# Reading a Minibinder Interface on Nucleoside 2-Deoxyribosyltransferase

The target is nucleoside 2-deoxyribosyltransferase from Lactobacillaceae, an enzyme that moves deoxyribose from one nucleobase to another. The sequence used may be a single domain of it.

Target: MLIYNGGDMLSVATQAQKAKENAQLRAMGFEVWSPQEDKEINDKQHQTQESNDHLAELIFEHDTIGMEEADIIIFEVANTNVGTCVEIGQMAQRMRNKAFFPPIYFHSYDIRRTNIPETGDRRSTSINQYLYGAILSLNPKGIQTWDEIVEEVERWL

The binder is a 66-residue minibinder made of three helices.

Starting design: DEEVRREGLELGRRFARRNISLEQAEKFVRMLAEQTLENNPGVSREEVERRLKIYLEAVKEVLESR

Structure prediction before any mutation:
């Protein structure tokens, strides 16, 4: 079974966390499609004239193919990760008329909260409501912990 | 339904490219149906089972033609 493990790749800390997640999933017996691993491998090659000319298009196409080929999809969700927000929107639109829903799971590393959305005047840690609506359309359990997701995906083995 | 069959053929072609066994493919598709029932209370079990027959037949058709 192939898992697409999406999320933030913009910092050393998030790259390290994603690498641990990928290793854990592989130890369980999954194959993993991870955008981070491709981008890390090819960073020096991005300096060529041809690769730089089309890098954005290549990233978009490669990640789209990963989501199309995967059996299970996992997203790390943050308001500030606009790339993942686009990916969630792609999946939400793609799944509207499907006969069956694929297993798609969402988690967040925002340690200030365990429930989303927040309400009231102290919404500084809330997820965007439109984004959360897309998440719920794909999985009514909403945002789960990483450990909860690991338990869920094990059933697909 | 023509749309359900088309989706099953697409999955079958994806699994064929990855050399997924017929047994594993059937297990996966049956779990998709169960998840759809869990996540979509507005859809009857009878409708999901009807879709499952069409979908799984299409997947098997592709995998058996390899």
């Amino acid at each position: 079974m192939l898992i697409y493990n999406g999320g933030d790749m913009l910092s050393v800390a998030t790259q390290a966390q994603k690498a641990k997640e990928n290793a854990q999933l592989r130890a369980m017996g999954f194959e993993v499609w991870s955008p981070q691993e491709d981008k890390e491998i090819n960073d020096k090659q991005h300096q060529t004239q041809e690769s730089n000319d089309h890098l954005a298009e290549l990233i978009f196409e490669h990640d789209t193919i990963g989501m199309e080929e995967a059996d299970i999809i996992i997203f790390e969700v943050a308001n500030t990760n606009v790339g993942t927000c686009v990916e969630i929107g792609q999946m939400a639109q793609r799944m509207r008329n499907k006969a069956f829903f694929p297993p798609i799971y969402f988690h967040s590393y925002d340690i200030r909260r365990t429930n989303i959305p927040e309400t009231g005047d102290r919404r500084s840690t809330s997820i965007n409501q439109y984004l959360y609506g897309a998440i719920l359309s794909l999985n009514p359990k909403g945002i789960q912990t990483w450990d909860e997701i690991v338990e869920e995906v094990e059933r697909w083995l | 339904d023509e749309e359900v069959r088309r989706e099953g053929l697409e999955l079958g072609r994806r699994f064929a490219r990855r050399n997924i066994s017929l047994e594993q493919a059937e297990k996966f598709v049956r779990m998709l149906a169960e998840q759809t029932l869990e996540n979509n209370p507005g859809v009857s079990r009878e409708e999901v089972e009807r879709r499952l027959k069409i979908y799984l037949e299409a997947v098997k058709e592709v995998l058996e033609s390899r």

Every structure here is computed, and each effect is read from a structure prediction model's score for the interface, not from a laboratory measurement.

In the starting model, all three helices meet the target. Helix 1 brings charge: R14 and R18 form salt bridges with the target's D71, and R17 pairs with its E69. Helix 2 runs across the middle, where F28 and M31 lie against W156, L32 and A33 against F100, and Q35 hydrogen-bonds to the backbone of F101 and P102. Helix 3 adds R51, L52 and Y55 around F100. Each mutation below is made on the best design so far, called the reference.

## Helix 2, beside M1, D71 and W156

Is F28Y a neutral change as far as binding goes? F28 sits on helix 2, packed against the target's M1, D71 and W156. The prediction says no: the mutation is beneficial, and Y28 enters the reference. The tyrosine keeps all three contacts and adds a hydrogen bond to the backbone of D71. The likely reason is that its hydroxyl gives a polar neighbor something to bond with, while the ring still covers the same surface.

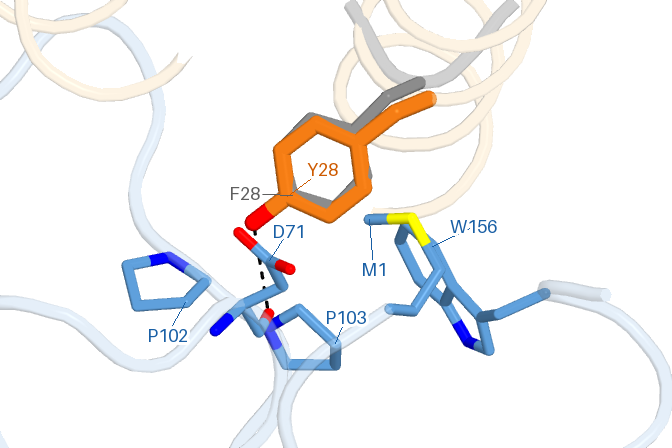
F28Y beside target residues M1, D71, P102, P103 and W156, with the old side chain in gray, the new one in orange and the target's residues in blue. Only one of the repeated predictions is pictured each time, with dashes for its possible hydrogen bonds; the text follows the consensus of the predictions, so the two can differ.

How well does the binder bind after Q24R/L63M? Q24, near the start of helix 2, only grazes the target's M1, and L63, late in helix 3, has no lasting contact with the target. Binding is predicted to be about as good as before, so the reference stays. R24 makes light contact with M1 and L157, and M63 still reaches nothing. Two positions with so little contact probably have little to give or lose here.

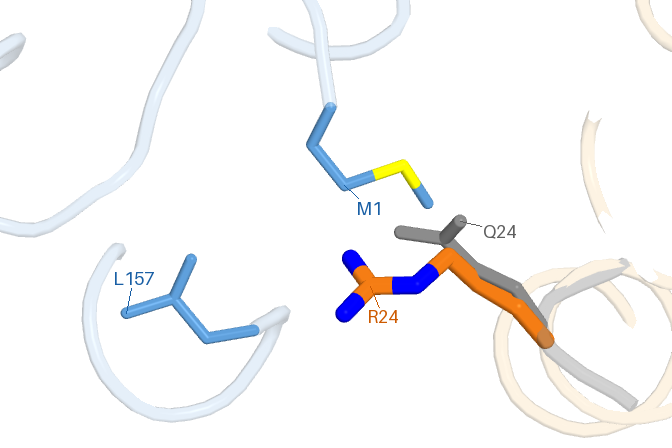
Q24R, drawn with target residues M1 and L157.

Beneficial, detrimental or neutral: which label suits Q35H? Q35, in the middle of helix 2, hydrogen-bonds to the backbone of F101 and packs against P103 and W156. The predicted label is neutral, and the reference is unchanged. H35 packs against F101, P103 and W156 but loses the hydrogen bond. Neighboring T36 now bonds to the backbone of F101 instead, which may make up for the loss.

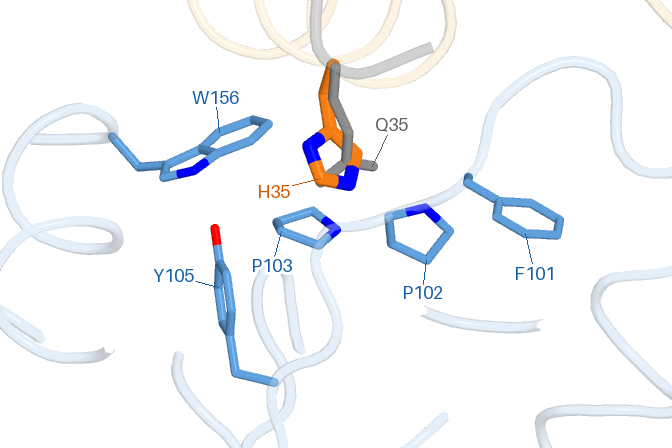
Q35H, drawn with target residues F101, P102, P103, Y105 and W156.

Will Y28R let the binder engage the target more strongly? In the reference, Y28 touches M1, D71 and W156 and hydrogen-bonds to the backbone of D71. The model expects weaker engagement, so Y28 stays. R28 does form a salt bridge with D71, but it gives up W156 and the backbone bond. R14 on helix 1 also loses its own salt bridge with D71 and its contacts with E69. A plausible reading is that the new charge displaces an existing one while the aromatic surface is lost.

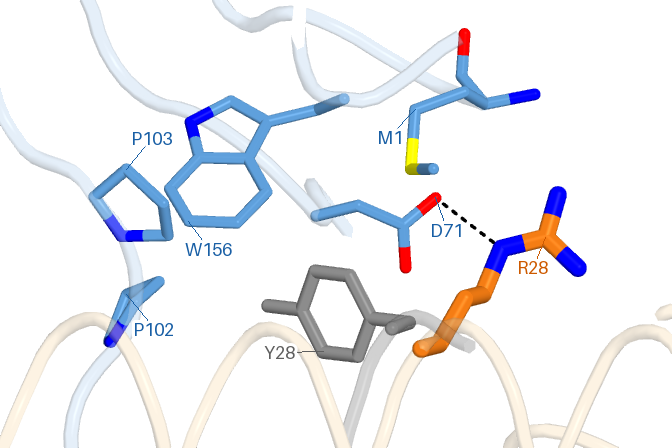
Y28R, drawn with target residues M1, D71, P102, P103 and W156.

Is K27L neutral for binding? K27 hydrogen-bonds to the backbone of L157, the last residue of the target chain. Yes, it is predicted to be neutral, and the reference keeps its lysine. L27 has no lasting contact with the target at all. That single bond at the chain's end therefore seems to count for little in the model.

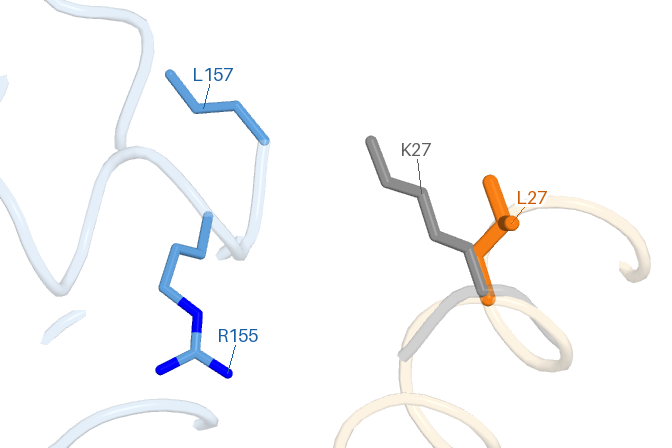
K27L, drawn with target residues R155 and L157.

## Helix 3, over F100

After R51L, how well does the binder bind? R51 is on helix 3, and in the current reference it packs against F100. The prediction is about as well as before, so R51 remains. L51 still covers F100. Around it, V4, E7 and A33 lose contacts with A99 or F100, while T36 gains a hydrogen bond to the backbone of A99. Greasy contact with F100 appears to be an adequate substitute for the arginine's.

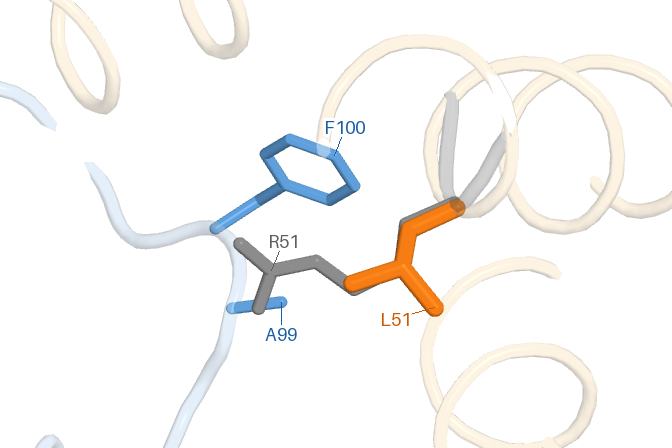
R51L, drawn with target residues A99 and F100.

## Both ends of helix 2

What label fits N39Y: beneficial, detrimental or neutral? N39, toward the far end of helix 2, packs against the target's P140. The prediction is beneficial, and Y39 joins the reference. The tyrosine packs against both N139 and P140 and hydrogen-bonds to N139, while E38 next door gains a salt bridge with K141. A larger side chain that is both aromatic and polar probably suits this mixed patch better than a short asparagine.

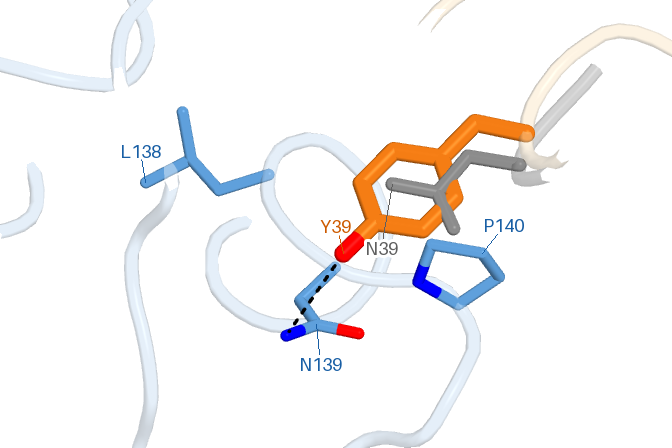
N39Y, drawn with target residues L138, N139 and P140.

Will D1S/Q24R make the binder engage more strongly? D1, at the loose start of the chain, has no lasting contact with the target, while Q24 packs against M1. Yes, stronger engagement is predicted, and both mutations are carried forward. Yet S1 still touches nothing and R24 still packs against M1. The visible gain is elsewhere, where R51 recovers its packing and backbone hydrogen bond at A99. The contacts don't clearly explain the improvement, and the credit can't be divided between the two mutations.

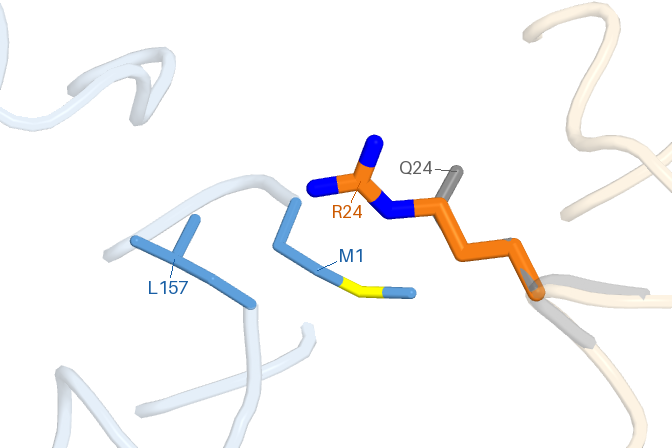
Q24R, from the D1S/Q24R mutant, drawn with target residues M1 and L157.

## The loop from N97 to F100

Is E3Q a neutral change? E3 lies near the start of helix 1 and has no lasting contact with the target. Yes, the model calls it neutral, and E3 stays. Q3 does gain a hydrogen bond to the backbone of N97. One polar bond at the interface's edge may simply add too little to register.

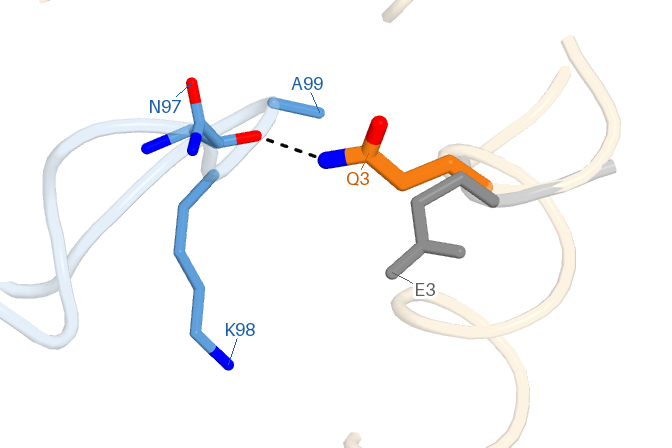
E3Q, drawn with target residues N97, K98 and A99.

How well does the binder bind after L32F? L32 is at the center of helix 2, packed between F100 and W156. Probably less well than before, so the leucine is kept. F32 packs against F100 and F101 but leaves W156, and both A33 and T36 lose their contact with F100. The larger ring probably fits poorly in a space that leucine already fills.

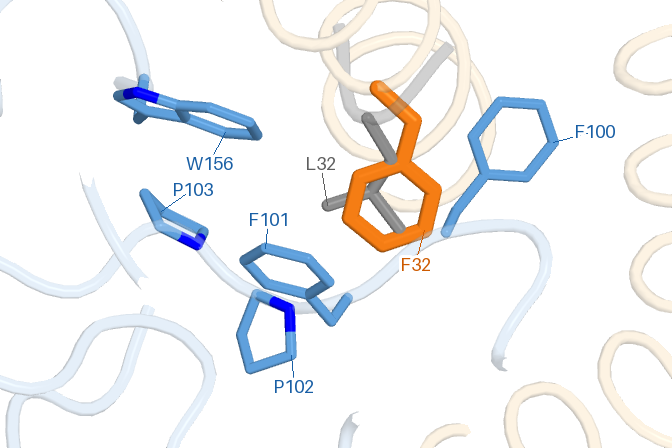
L32F, drawn with target residues F100, F101, P102, P103 and W156.

Should E10D be labeled beneficial, detrimental or neutral? E10, on helix 1, makes only slight contact with the target's K98. Neutral is the prediction, and the reference holds. D10 has the same charge on a shorter side chain and no longer reaches K98 steadily. So faint a contact was probably contributing little.

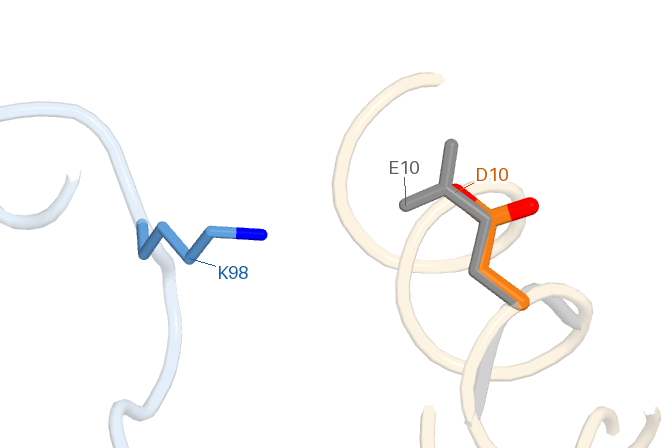
E10D, drawn with target residue K98.

Will R51I strengthen the binder's hold? R51 now hydrogen-bonds to the backbone of A99 and packs against A99 and F100. No, the hold is expected to be about as strong, and R51 stays. I51 keeps F100 but loses A99, as does V4, while L52 picks up contact with F100. As with R51L, continued cover over F100 may be what keeps the prediction level.

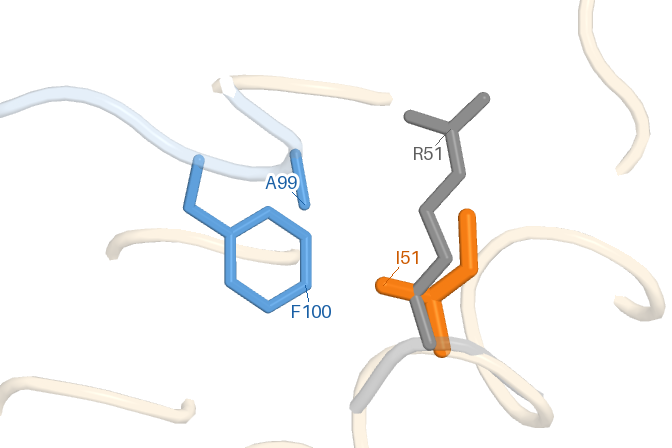
R51I, drawn with target residues A99 and F100.

Is E7D/L32W neutral as far as binding goes? E7, on helix 1, packs against K98 and hydrogen-bonds to the backbone of A99, and L32 packs against F100 and W156. No, the pair is predicted to be strongly detrimental, and neither mutation is kept. D7 retains the backbone bond but loses K98. W32 spreads over F100, F101, P102 and P103 but loses W156, and Y28 loses both W156 and its bond to D71. The model can't separate the two mutations, though crowding by the bulky tryptophan would fit with the result for L32F.

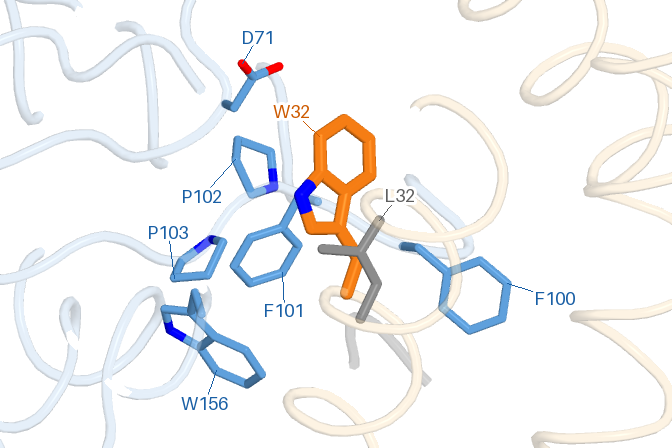
L32W, from the E7D/L32W mutant, drawn with target residues D71, F100, F101, P102, P103 and W156.

After R51Y, how well does the binder bind? The arginine's contacts are the same as before: packing on A99 and F100, and a hydrogen bond to the backbone of A99. Binding is predicted to be about equal, so the reference doesn't move. Y51 packs against F100 alone. An aromatic side chain seems to cover F100 acceptably too, without improving on arginine.

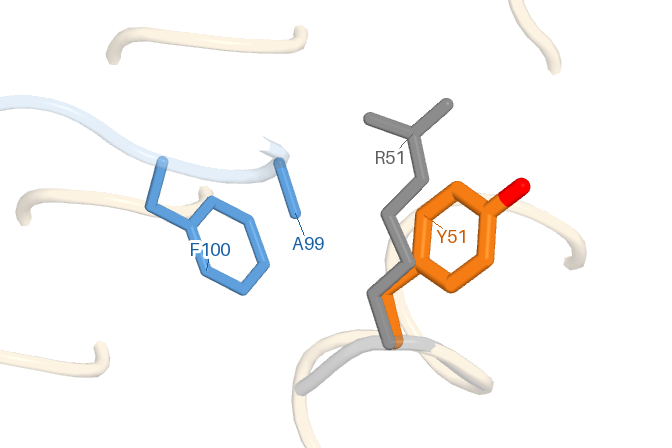
R51Y, drawn with target residues A99 and F100.

## From E69 across to F101

Which label fits R17K: beneficial, detrimental or neutral? R17, on helix 1, forms a salt bridge with the target's E69. The model's answer is neutral, and R17 stays. K17 forms the same salt bridge, although R51 loses its hydrogen bond at A99. Keeping the positive charge is probably what matters most in this swap.

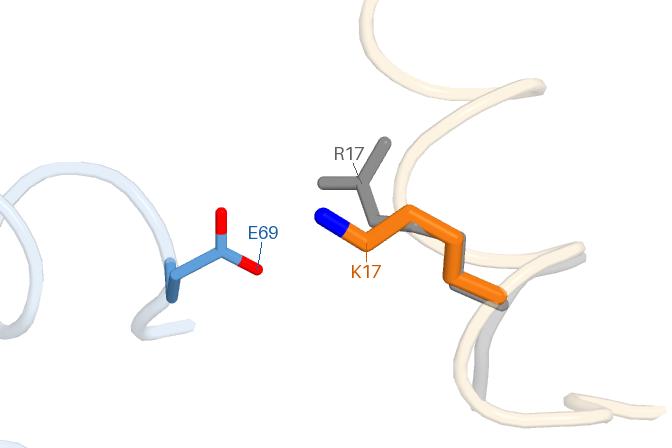
R17K, drawn with target residue E69.

Will Q35M let the binder engage more strongly? In the present reference, Q35 packs against P103 and hydrogen-bonds to the backbone of F101. No, engagement is predicted to be about as strong, and Q35 is retained. M35 loses that bond but packs against both P103 and W156. Added nonpolar contact may offset the missing polar one.

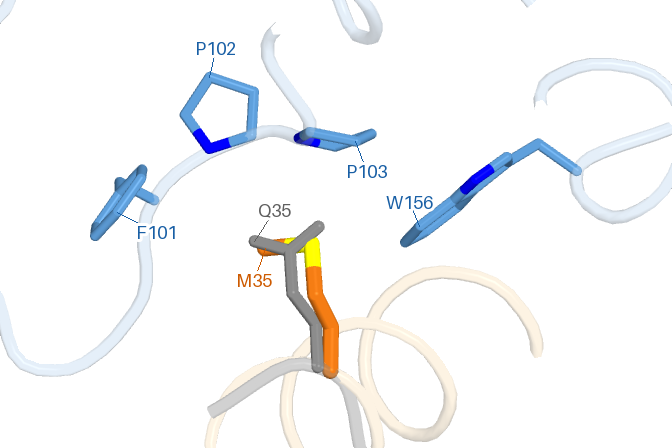
Q35M, drawn with target residues F101, P102, P103 and W156.

Is L52F neutral for binding? L52, on helix 3, brushes F100 only lightly. Yes, neutral is the prediction, and L52 stays. F52 touches F100 just as lightly, so the larger ring appears to gain no useful surface.

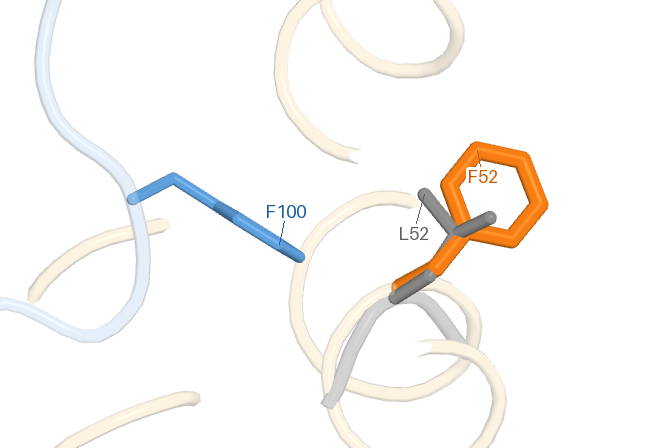
L52F, drawn with target residue F100.

## The whole interface

The best design carries D1S, Q24R, F28Y and N39Y, and it is predicted to be far better than the starting design.

Final design: SEEVRREGLELGRRFARRNISLERAEKYVRMLAEQTLEYNPGVSREEVERRLKIYLEAVKEVLESR

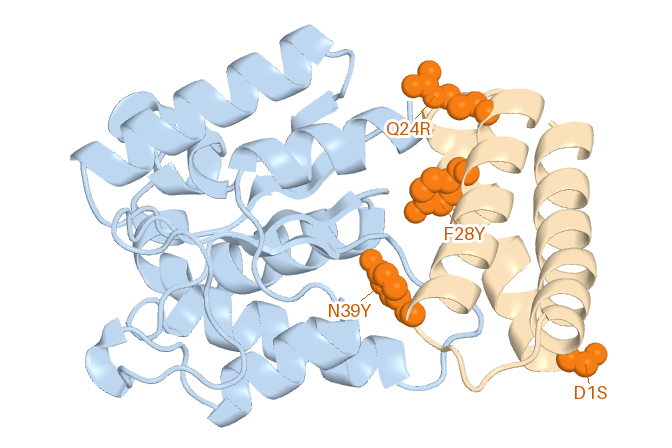
The whole final complex, with the target in pale blue, the binder in pale orange and the side chains that differ from the start as orange spheres.

## What this target wants from a binder

The predictions favor a helix 2 that is aromatic at both ends of its contact surface and compact in the middle. At position 28, tyrosine does best of the three residues tried: its ring covers M1 and W156, and it bonds to the backbone of D71. Arginine there is predicted to be worse, even with a salt bridge. At position 39, tyrosine is favored over asparagine beside N139 and P140.

Position 32 favors leucine between F100 and W156. Phenylalanine is predicted to be worse, and tryptophan came with a far worse result, though E7D was changed alongside it. Extra bulk here is best avoided.

Other positions are more forgiving. Position 51 accepts arginine, leucine, isoleucine or tyrosine, all of which pack on F100. Position 35 accepts glutamine, histidine or methionine, all of which touch P103. Position 17 tolerates either positive residue opposite E69. R14 and R18 also answer the negative charge of D71, but neither was varied, so their importance remains an inference.

Arginine at 24 is less certain. It was part of one neutral pair and one beneficial pair, so its own effect is unknown, as is that of D1S. At the edges, new or lost contacts at positions 3, 10 and 27 changed little. A single added hydrogen bond is no guarantee of a better prediction; the clearer gains came where a side chain added a polar contact while keeping or widening its packing.